How can an antibody grip a small surface where charged side chains, which favor water, lie among rings and other nonpolar groups, which favor burial? This is the problem posed by a patch of helices and loops on the prophage CP4-57 regulatory protein (AlpA) from Burkholderiaceae.

The target sequence is: MPFESSPVGDFRVTFGQLDPSALISPKEFACLLGITPGAFYQRNMQGEFPRPAISRNRCVRWRAADVREWLNGLNTVAQRRGRPRKSETA

The starting antibody Fv is: VH: QVQLVESGGGVVQPGRSLRLSCASSGFTYNGDDSHWVRQPPGKGLEWVAFINYDGSKKYYSDSVKGRFTISRDNSKNTVYLQMNSLRAEDTALYYCARVGPEYYFYDAMDYWGQGTLVTVSS VL: EIVLTQSPSSLSASVQDRVTITCRASQVVDDLLAWFQQKPGKAPKLLIYAADLLPSGVPSRFRGSGSGTDFTLTISSLQPEDFATYYCQQSYSDSSTFGGGTKVDIK

This is the structural model for those sequences.
Amino acid sequence: MPFESSPVGDFRVTFGQLDPSALISPKEFACLLGITPGAFYQRNMQGEFPRPAISRNRCVRWRAADVREWLNGLNTVAQRRGRPRKSETA
Amino acid sequence: QVQLVESGGGVVQPGRSLRLSCASSGFTYNGDDSHWVRQPPGKGLEWVAFINYDGSKKYYSDSVKGRFTISRDNSKNTVYLQMNSLRAEDTALYYCARVGPEYYFYDAMDYWGQGTLVTVSS
Amino acid sequence: EIVLTQSPSSLSASVQDRVTITCRASQVVDDLLAWFQQKPGKAPKLLIYAADLLPSGVPSRFRGSGSGTDFTLTISSLQPEDFATYYCQQSYSDSSTFGGGTKVDIK
């Protein structure tokens, strides 16, 4: 099992305040999703996450805007499963 | 159960070549990012070379660039180090190291072999 | 290439002492810094990755901290099996590098 640690505090708290061009590390992205670094790697190998904005010098980073767009895409898939509901809010 | 075994070391004269092999067994998947790291007798660790899981990226330390070539054959779960134009300062125990899947994004070498000794002497 | 300077180069300590080892990078390496433990005649063992994360099976008395250029390995209560040489390693640049090592001896 991958070990668990909270390296930068709770990234879920800070993510909403980030500038759209802020760069997100794998550790931060995994924290945002509530999964271990190993689980994050496994899902990345399956093609689940957006392409990184930076992948050089073995440094991999995602742009916050791209992560947000990806999250919004999950909501879009959920909406397409049925007719719009008036009570469906946040 | 998982194992990395280096081979191909020996005693050679300066200017000659050797090819090291690092064979993996007990792993359930093809290819991980891999490194060669050397340690001269009585001294510290020195990074030598890197190859990513599919061989599309290779990096070398300045001390070996142009003389050493890292390569891999994933069908044999083996990584190689071709060492040309060997010098006395290349004398070291050569380890191969592998980056497990959970460490991929941080390039953390969690599996190491026991090393193969290369001695370059006139 | 990025130079990693470890301090001290050696130290002597007693069992149950708190031990602190530092690693300073000549350039920013973000959190792409690892620590390794090596005992005589053995291959190095991964101790810390991503500056402060512990691999499974590493005792919780080991703690990594720092980011950017200044990093610390702390052993909160030294055990007999912890007498070894410790190395930091950066993988931020294409050309990875190790620190010079810190030997921890029994007092």

All structures and binding effects here come from a computer model's assessment of the interface, and none is measured. Antibody residues are marked VH or VL and numbered sequentially along each chain; unmarked residues belong to the target. Each trial alters the best design so far, called the parent.

## Trial 1: CDR-L3

What does adding a negative charge with VL S91D do? Predicted affinity falls. Neither the starting design nor this variant has a reliable placement on the target, so contacts cannot explain the loss.

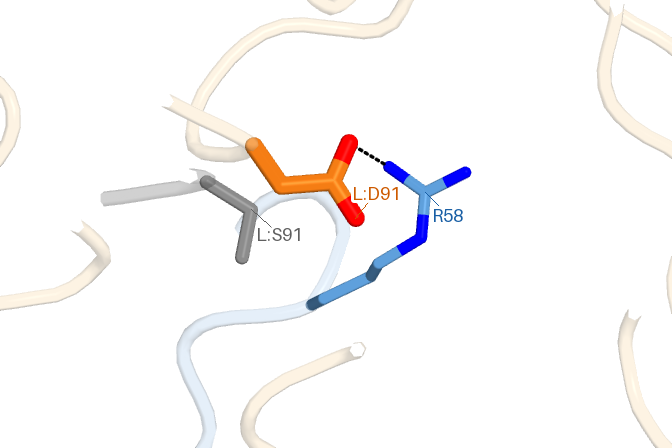
VL S91D near target R58, with the old side chain gray, the new one orange and target residues blue. Only one of the repeated predictions is pictured each time, with dashes for its possible hydrogen bonds; the description keeps to bonds found in a majority of the models.

## Trial 2: CDR-H3

How does an acid fare in place of an aromatic ring, with VH Y106E? It is expected to hurt. The binding geometry remains uncertain, leaving the cause open, and the tyrosine stays.

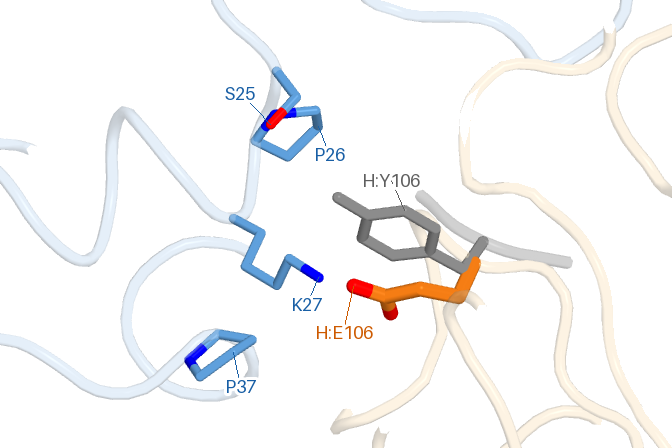
VH Y106E with target S25, P26, K27 and P37.

## Trial 3: CDR-H1, H3 and L1

What if VH H35E adds an acid, VH Y106F removes a hydroxyl and VL L32Y introduces a ring? Predicted affinity is lower. With no dependable pose, the loss cannot be traced to any one replacement, and all are dropped.

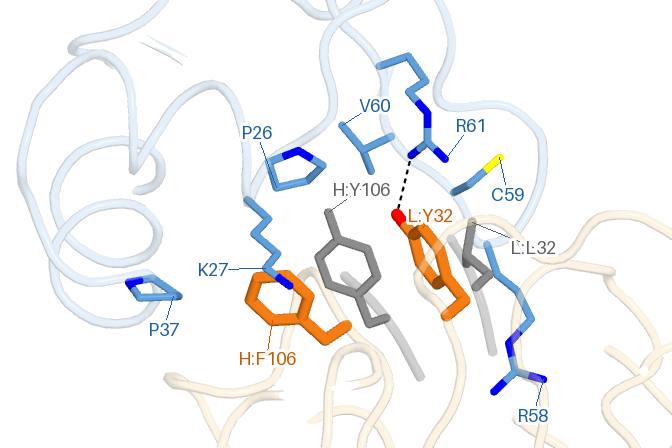
VH Y106F and VL L32Y with target residues including P26, K27, C59 and R61.

## Trial 4: CDR-L2

What comes of enlarging two neighbors with VL D52E and VL L53F? Predicted affinity decreases. The model again leaves the arrangement unresolved, and the starting design remains the parent.

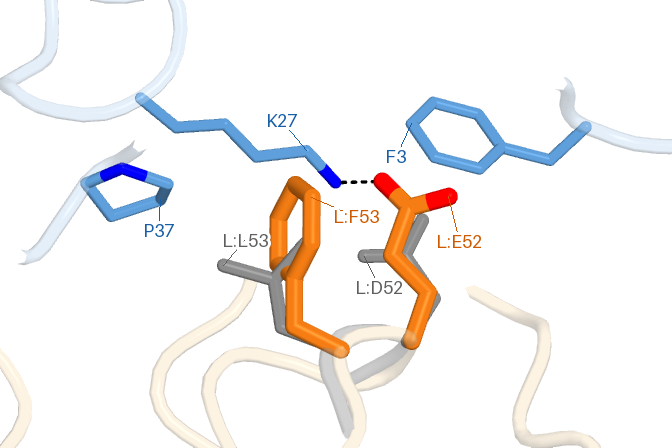
VL D52E and VL L53F near target F3, K27 and P37, with the old binder overlaid on the new pose.

## Trial 5: CDR-H2, H3 and L1

How do VH Y59D, VH P101M and VL L32F fare together? Predicted affinity rises sharply, and this becomes the parent.

A well-defined pose now appears. VH D59 forms a salt bridge with R58, VH M101 lies against the helix residues Y41 and Q42, and VL F32 rests on C59 and R61 in a loop. Charge pairing and nonpolar burial plausibly work together, although this trial cannot separate their contributions.

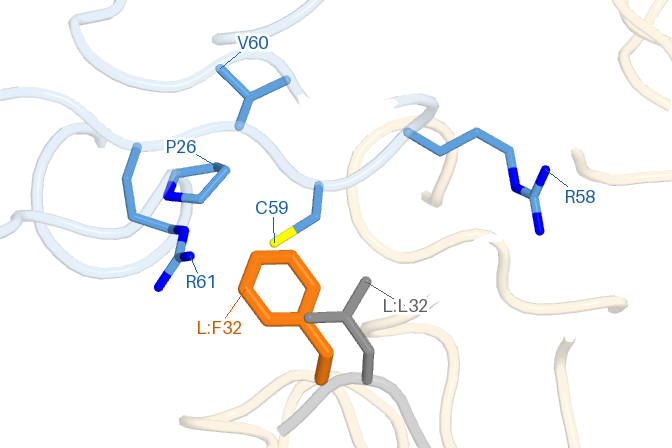
VL L32F with target P26, R58, C59, V60 and R61.

## Trial 6: The VL loops

What follows from VL D30S, VL L53M and VL Y92F? Predicted affinity increases, and all three are carried forward.

VL S30 gives up the aspartate's salt bridge to R61 and only grazes S25. VL M53 keeps the leucine's contacts with K27 and P37, while VL F92 reaches R61 as well as C59. That salt bridge is thus dispensable in this combination, perhaps because the ring's contact with R61 compensates.

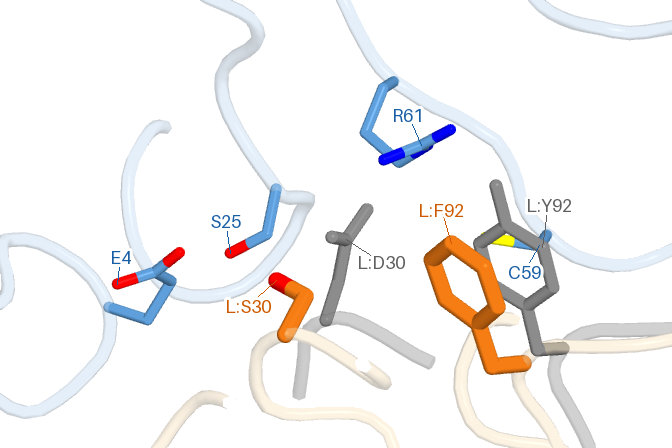
VL Y92F and VL D30S with target E4, S25, C59 and R61.

## Trial 7: CDR-H3 and L1

What happens when VH F105W enlarges a ring and VL D31S removes an acid? Predicted affinity falls steeply, and the pose becomes unreliable.

In the parent, VH F105 nestles among P26, F40, Y41, N44, V60 and W62, while VL D31 hydrogen-bonds to S25 and pairs with the charge of K27. Tryptophan may be too bulky, and serine cannot form a salt bridge. Either could account for the loss.

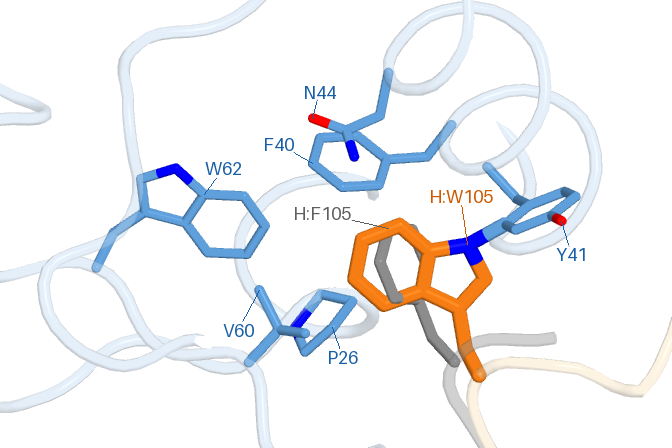
VH F105W among target P26, F40, Y41, N44, V60 and W62.

## Trial 8: CDR-H3, L2 and framework

How does the parent respond to VH D107Q, VL Y49L and VL M53Y? The set is predicted to be strongly deleterious, and no clear pose survives.

Neutral glutamine cannot reproduce the salt bridge from VH D107 to R58. The other replacements reshape side chains that meet P37 and, for VL M53, K27 too. Lost charge pairing, poorer fit or both may be responsible.

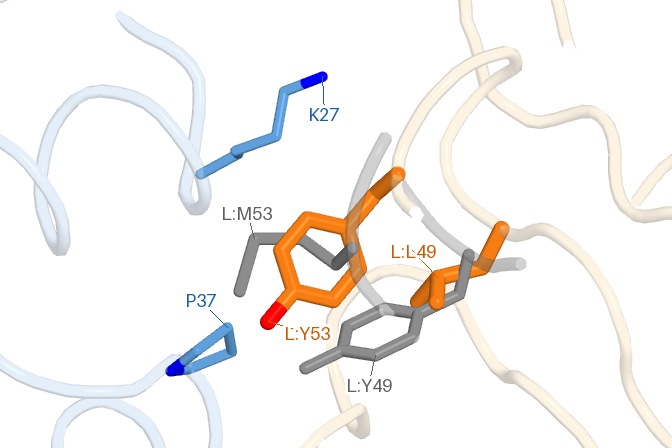
VL M53Y and VL Y49L beside target K27 and P37.

## Trial 9: CDR-H3

What does exchanging a ring for a flexible chain do in VH Y104M? Predicted affinity is higher, and the replacement is kept.

Both side chains lean on Y41, but methionine may adapt to it better. Elsewhere, VH M101 regains contact with Q42, VH K57 leaves N57, VH D107 loses its packing against R58, and VL D31 approaches the similarly charged E28. These mixed shifts offer no simple explanation.

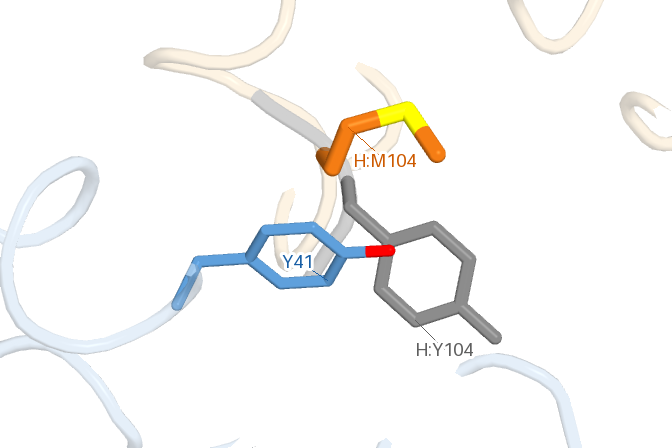
VH Y104M beside target Y41.

## Trial 10: CDR-H3, L1 and L3

Where do VH F105G, VL F32M and VL S96I lead? Predicted affinity is far lower, with no trustworthy pose, so the parent stands.

Glycine removes the ring seated among F40, Y41 and W62, and methionine replaces the ring covering P26, C59 and R61. VL S96 only brushes R58 in the parent. Lost aromatic packing is a likely cause, though no replacement is tested alone.

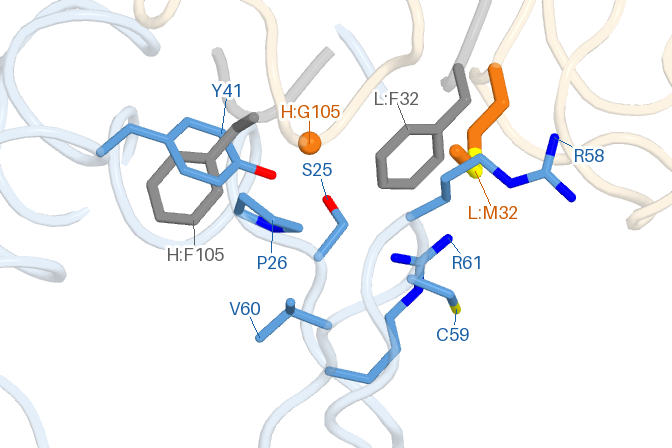
VH F105G and VL F32M with target residues including P26, Y41, C59 and R61.

## Trial 11: CDR-L2 and L3

Do VL P55A and VL S96L make a difference? The pair is predicted to be beneficial and joins the parent.

VL position 55 has no persistent target contact with either residue, and VL L96 skims R58 just as serine does. The only new contact brings VH K57 near R58, which should be repulsive. The contacts do not explain this gain.

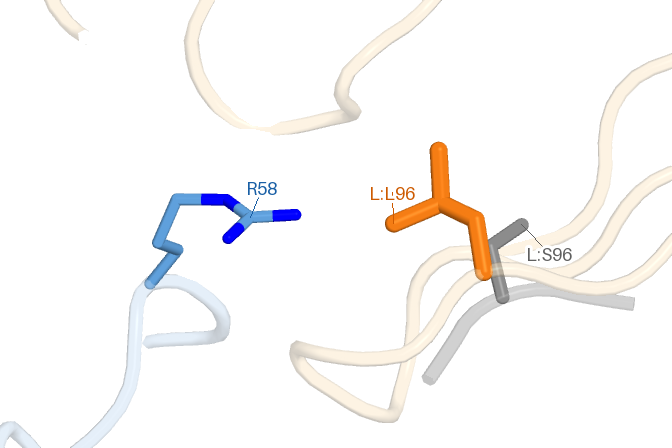
VL S96L near target R58.

## Trial 12: CDR-H2

What if an acid gives way to a hydrocarbon, with VH D59I? Predicted affinity decreases, and aspartate is retained.

Isoleucine touches R58 but cannot pair with its charge. VL D94 also loses its packing and salt bridge with R58. Although VH D107 gains packing there and the like charge of VH K57 is no longer close, these changes apparently cannot offset the lost salt bridges.

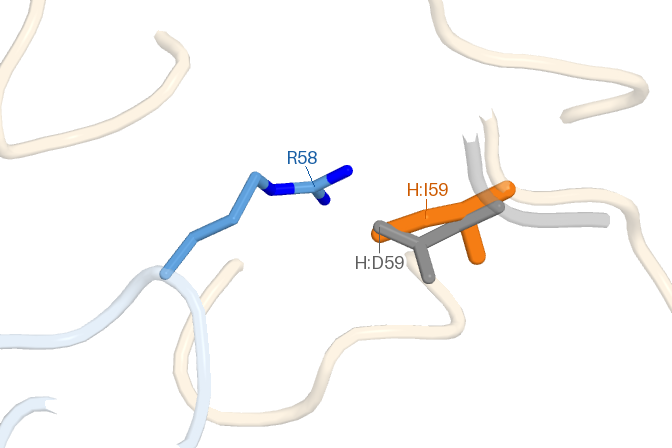
VH D59I beside target R58.

## Trial 13: CDR-L1 and L3

What is the effect of lengthening an acid with VL D31E while removing a side chain with VL L96G? Predicted affinity falls greatly, and the placement becomes uncertain.

Glutamate preserves the charge, but its extra methylene may misalign the interactions of VL D31 with S25 and K27. Glycine could also loosen CDR-L3, even though VL L96 hardly meets R58. Neither replacement is kept.

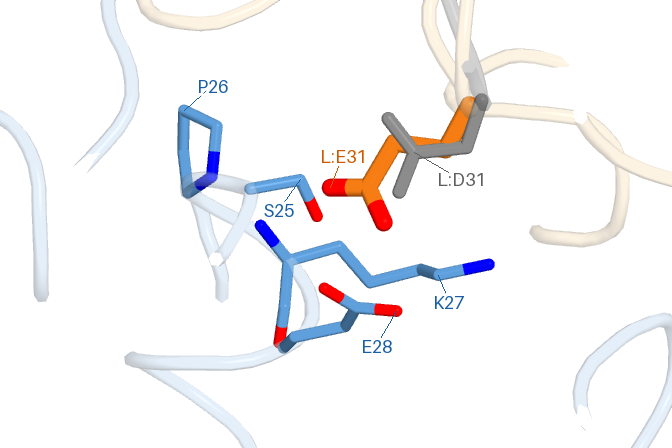
VL D31E near target S25, P26, K27 and E28, with the variant overlaid on the parent's pose.

## Trial 14: CDR-H3, L1 and L3

How does restoring proline with VH M101P combine with the added hydroxyls of VL F32Y and VL F92Y? The combination is expected to hurt considerably.

Proline makes only glancing contact with G38, Y41 and Q42, where methionine sits against the latter two. VL Y32 gains a hydrogen bond to the V60 backbone but loses P26, VL Y92 adds one to R61, and VL A50 loses its packing with K27. The new hydrogen bonds, which must compete with water, seem a poor trade for the lost packing.

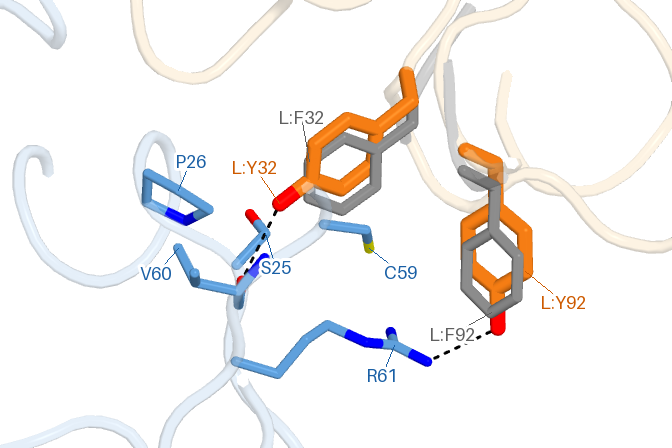
VL F32Y and VL F92Y with target S25, P26, C59, V60 and R61.

## Trial 15: CDR-H3 and L3

What results when VH E102F adds a ring while VH F105Q and VL F92A each remove one? Predicted affinity decreases sharply, and the model cannot settle on a pose.

VH E102 is peripheral in the parent, just reaching P37 and G38. A ring there probably cannot make up for placing polar glutamine in the largely nonpolar pocket of VH F105 and losing the cover that VL F92 gives C59 and R61.

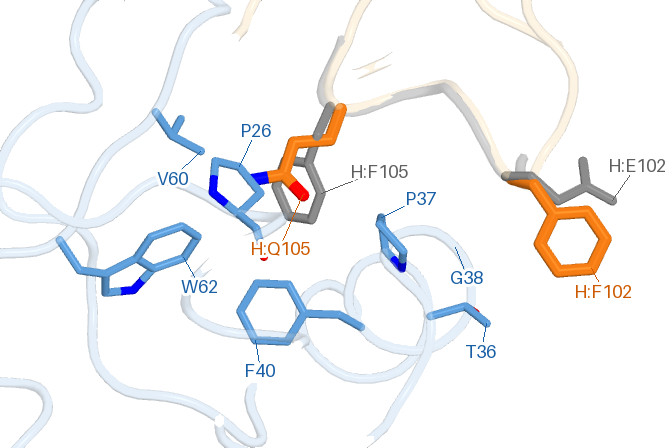
VH F105Q and VH E102F near target P37, G38, F40 and W62, with the variant overlaid on the parent's pose.

## Trial 16: CDR-L1, L3 and framework

What do VL F32W, VL Y49L and VL D94Q do together? Predicted affinity is much lower, the pose is ill-defined, and the parent stays.

VL D94 contacts N57 and holds R58 through a salt bridge and backbone hydrogen bonds; glutamine lacks its charge. Tryptophan may crowd P26, C59 and R61, and leucine may fit P37 less well. The individual effects remain unknown.

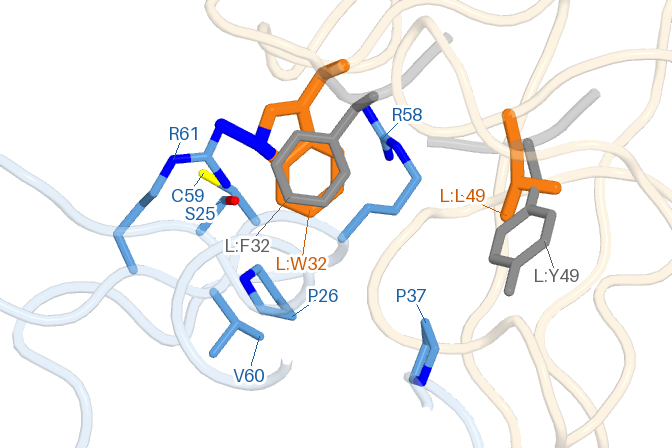
VL F32W and VL Y49L with target residues including P26, P37, C59 and R61.

## What this target wants

The best design comes from trial 11, with a confidently modelled interface and far higher predicted affinity than the start. It carries VH Y59D, VH P101M and VH Y104M, plus VL D30S, VL L32F, VL L53M, VL P55A, VL Y92F and VL S96L.

Its sequence is: VH: QVQLVESGGGVVQPGRSLRLSCASSGFTYNGDDSHWVRQPPGKGLEWVAFINYDGSKKDYSDSVKGRFTISRDNSKNTVYLQMNSLRAEDTALYYCARVGMEYMFYDAMDYWGQGTLVTVSS VL: EIVLTQSPSSLSASVQDRVTITCRASQVVSDFLAWFQQKPGKAPKLLIYAADMLASGVPSRFRGSGSGTDFTLTISSLQPEDFATYYCQQSFSDSLTFGGGTKVDIK

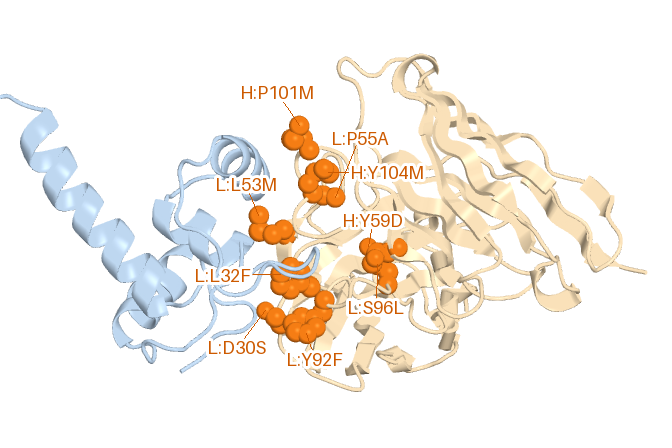
The final complex, with the target pale blue, the binder pale orange and side chains that differ from the start as orange spheres.

The predictions favor nonpolar packing flanked by acids. VH F105 occupies the pocket around F40, V60 and W62, VH M101 and VH M104 lie against Y41, and VL F32 and VL F92 cover C59 and R61. VL Y49 and VL M53 meet P37, while VH Y106 combines packing and hydrogen bonds along S25 to K27.

Among the acids, VH D59, VH D107 and VL D94 pair with R58, and VL D31 and VL D52 pair with K27. Single replacements most directly support aspartate at VH 59, methionine at VH 104 and tyrosine over glutamate at VH 106.

The predictions argue against neutralizing the acids around R58, altering VH F105, VL D31 or VL F32, and trading packing for extra hydroxyls. Most of these cautions rest on grouped replacements, so each is less certain on its own.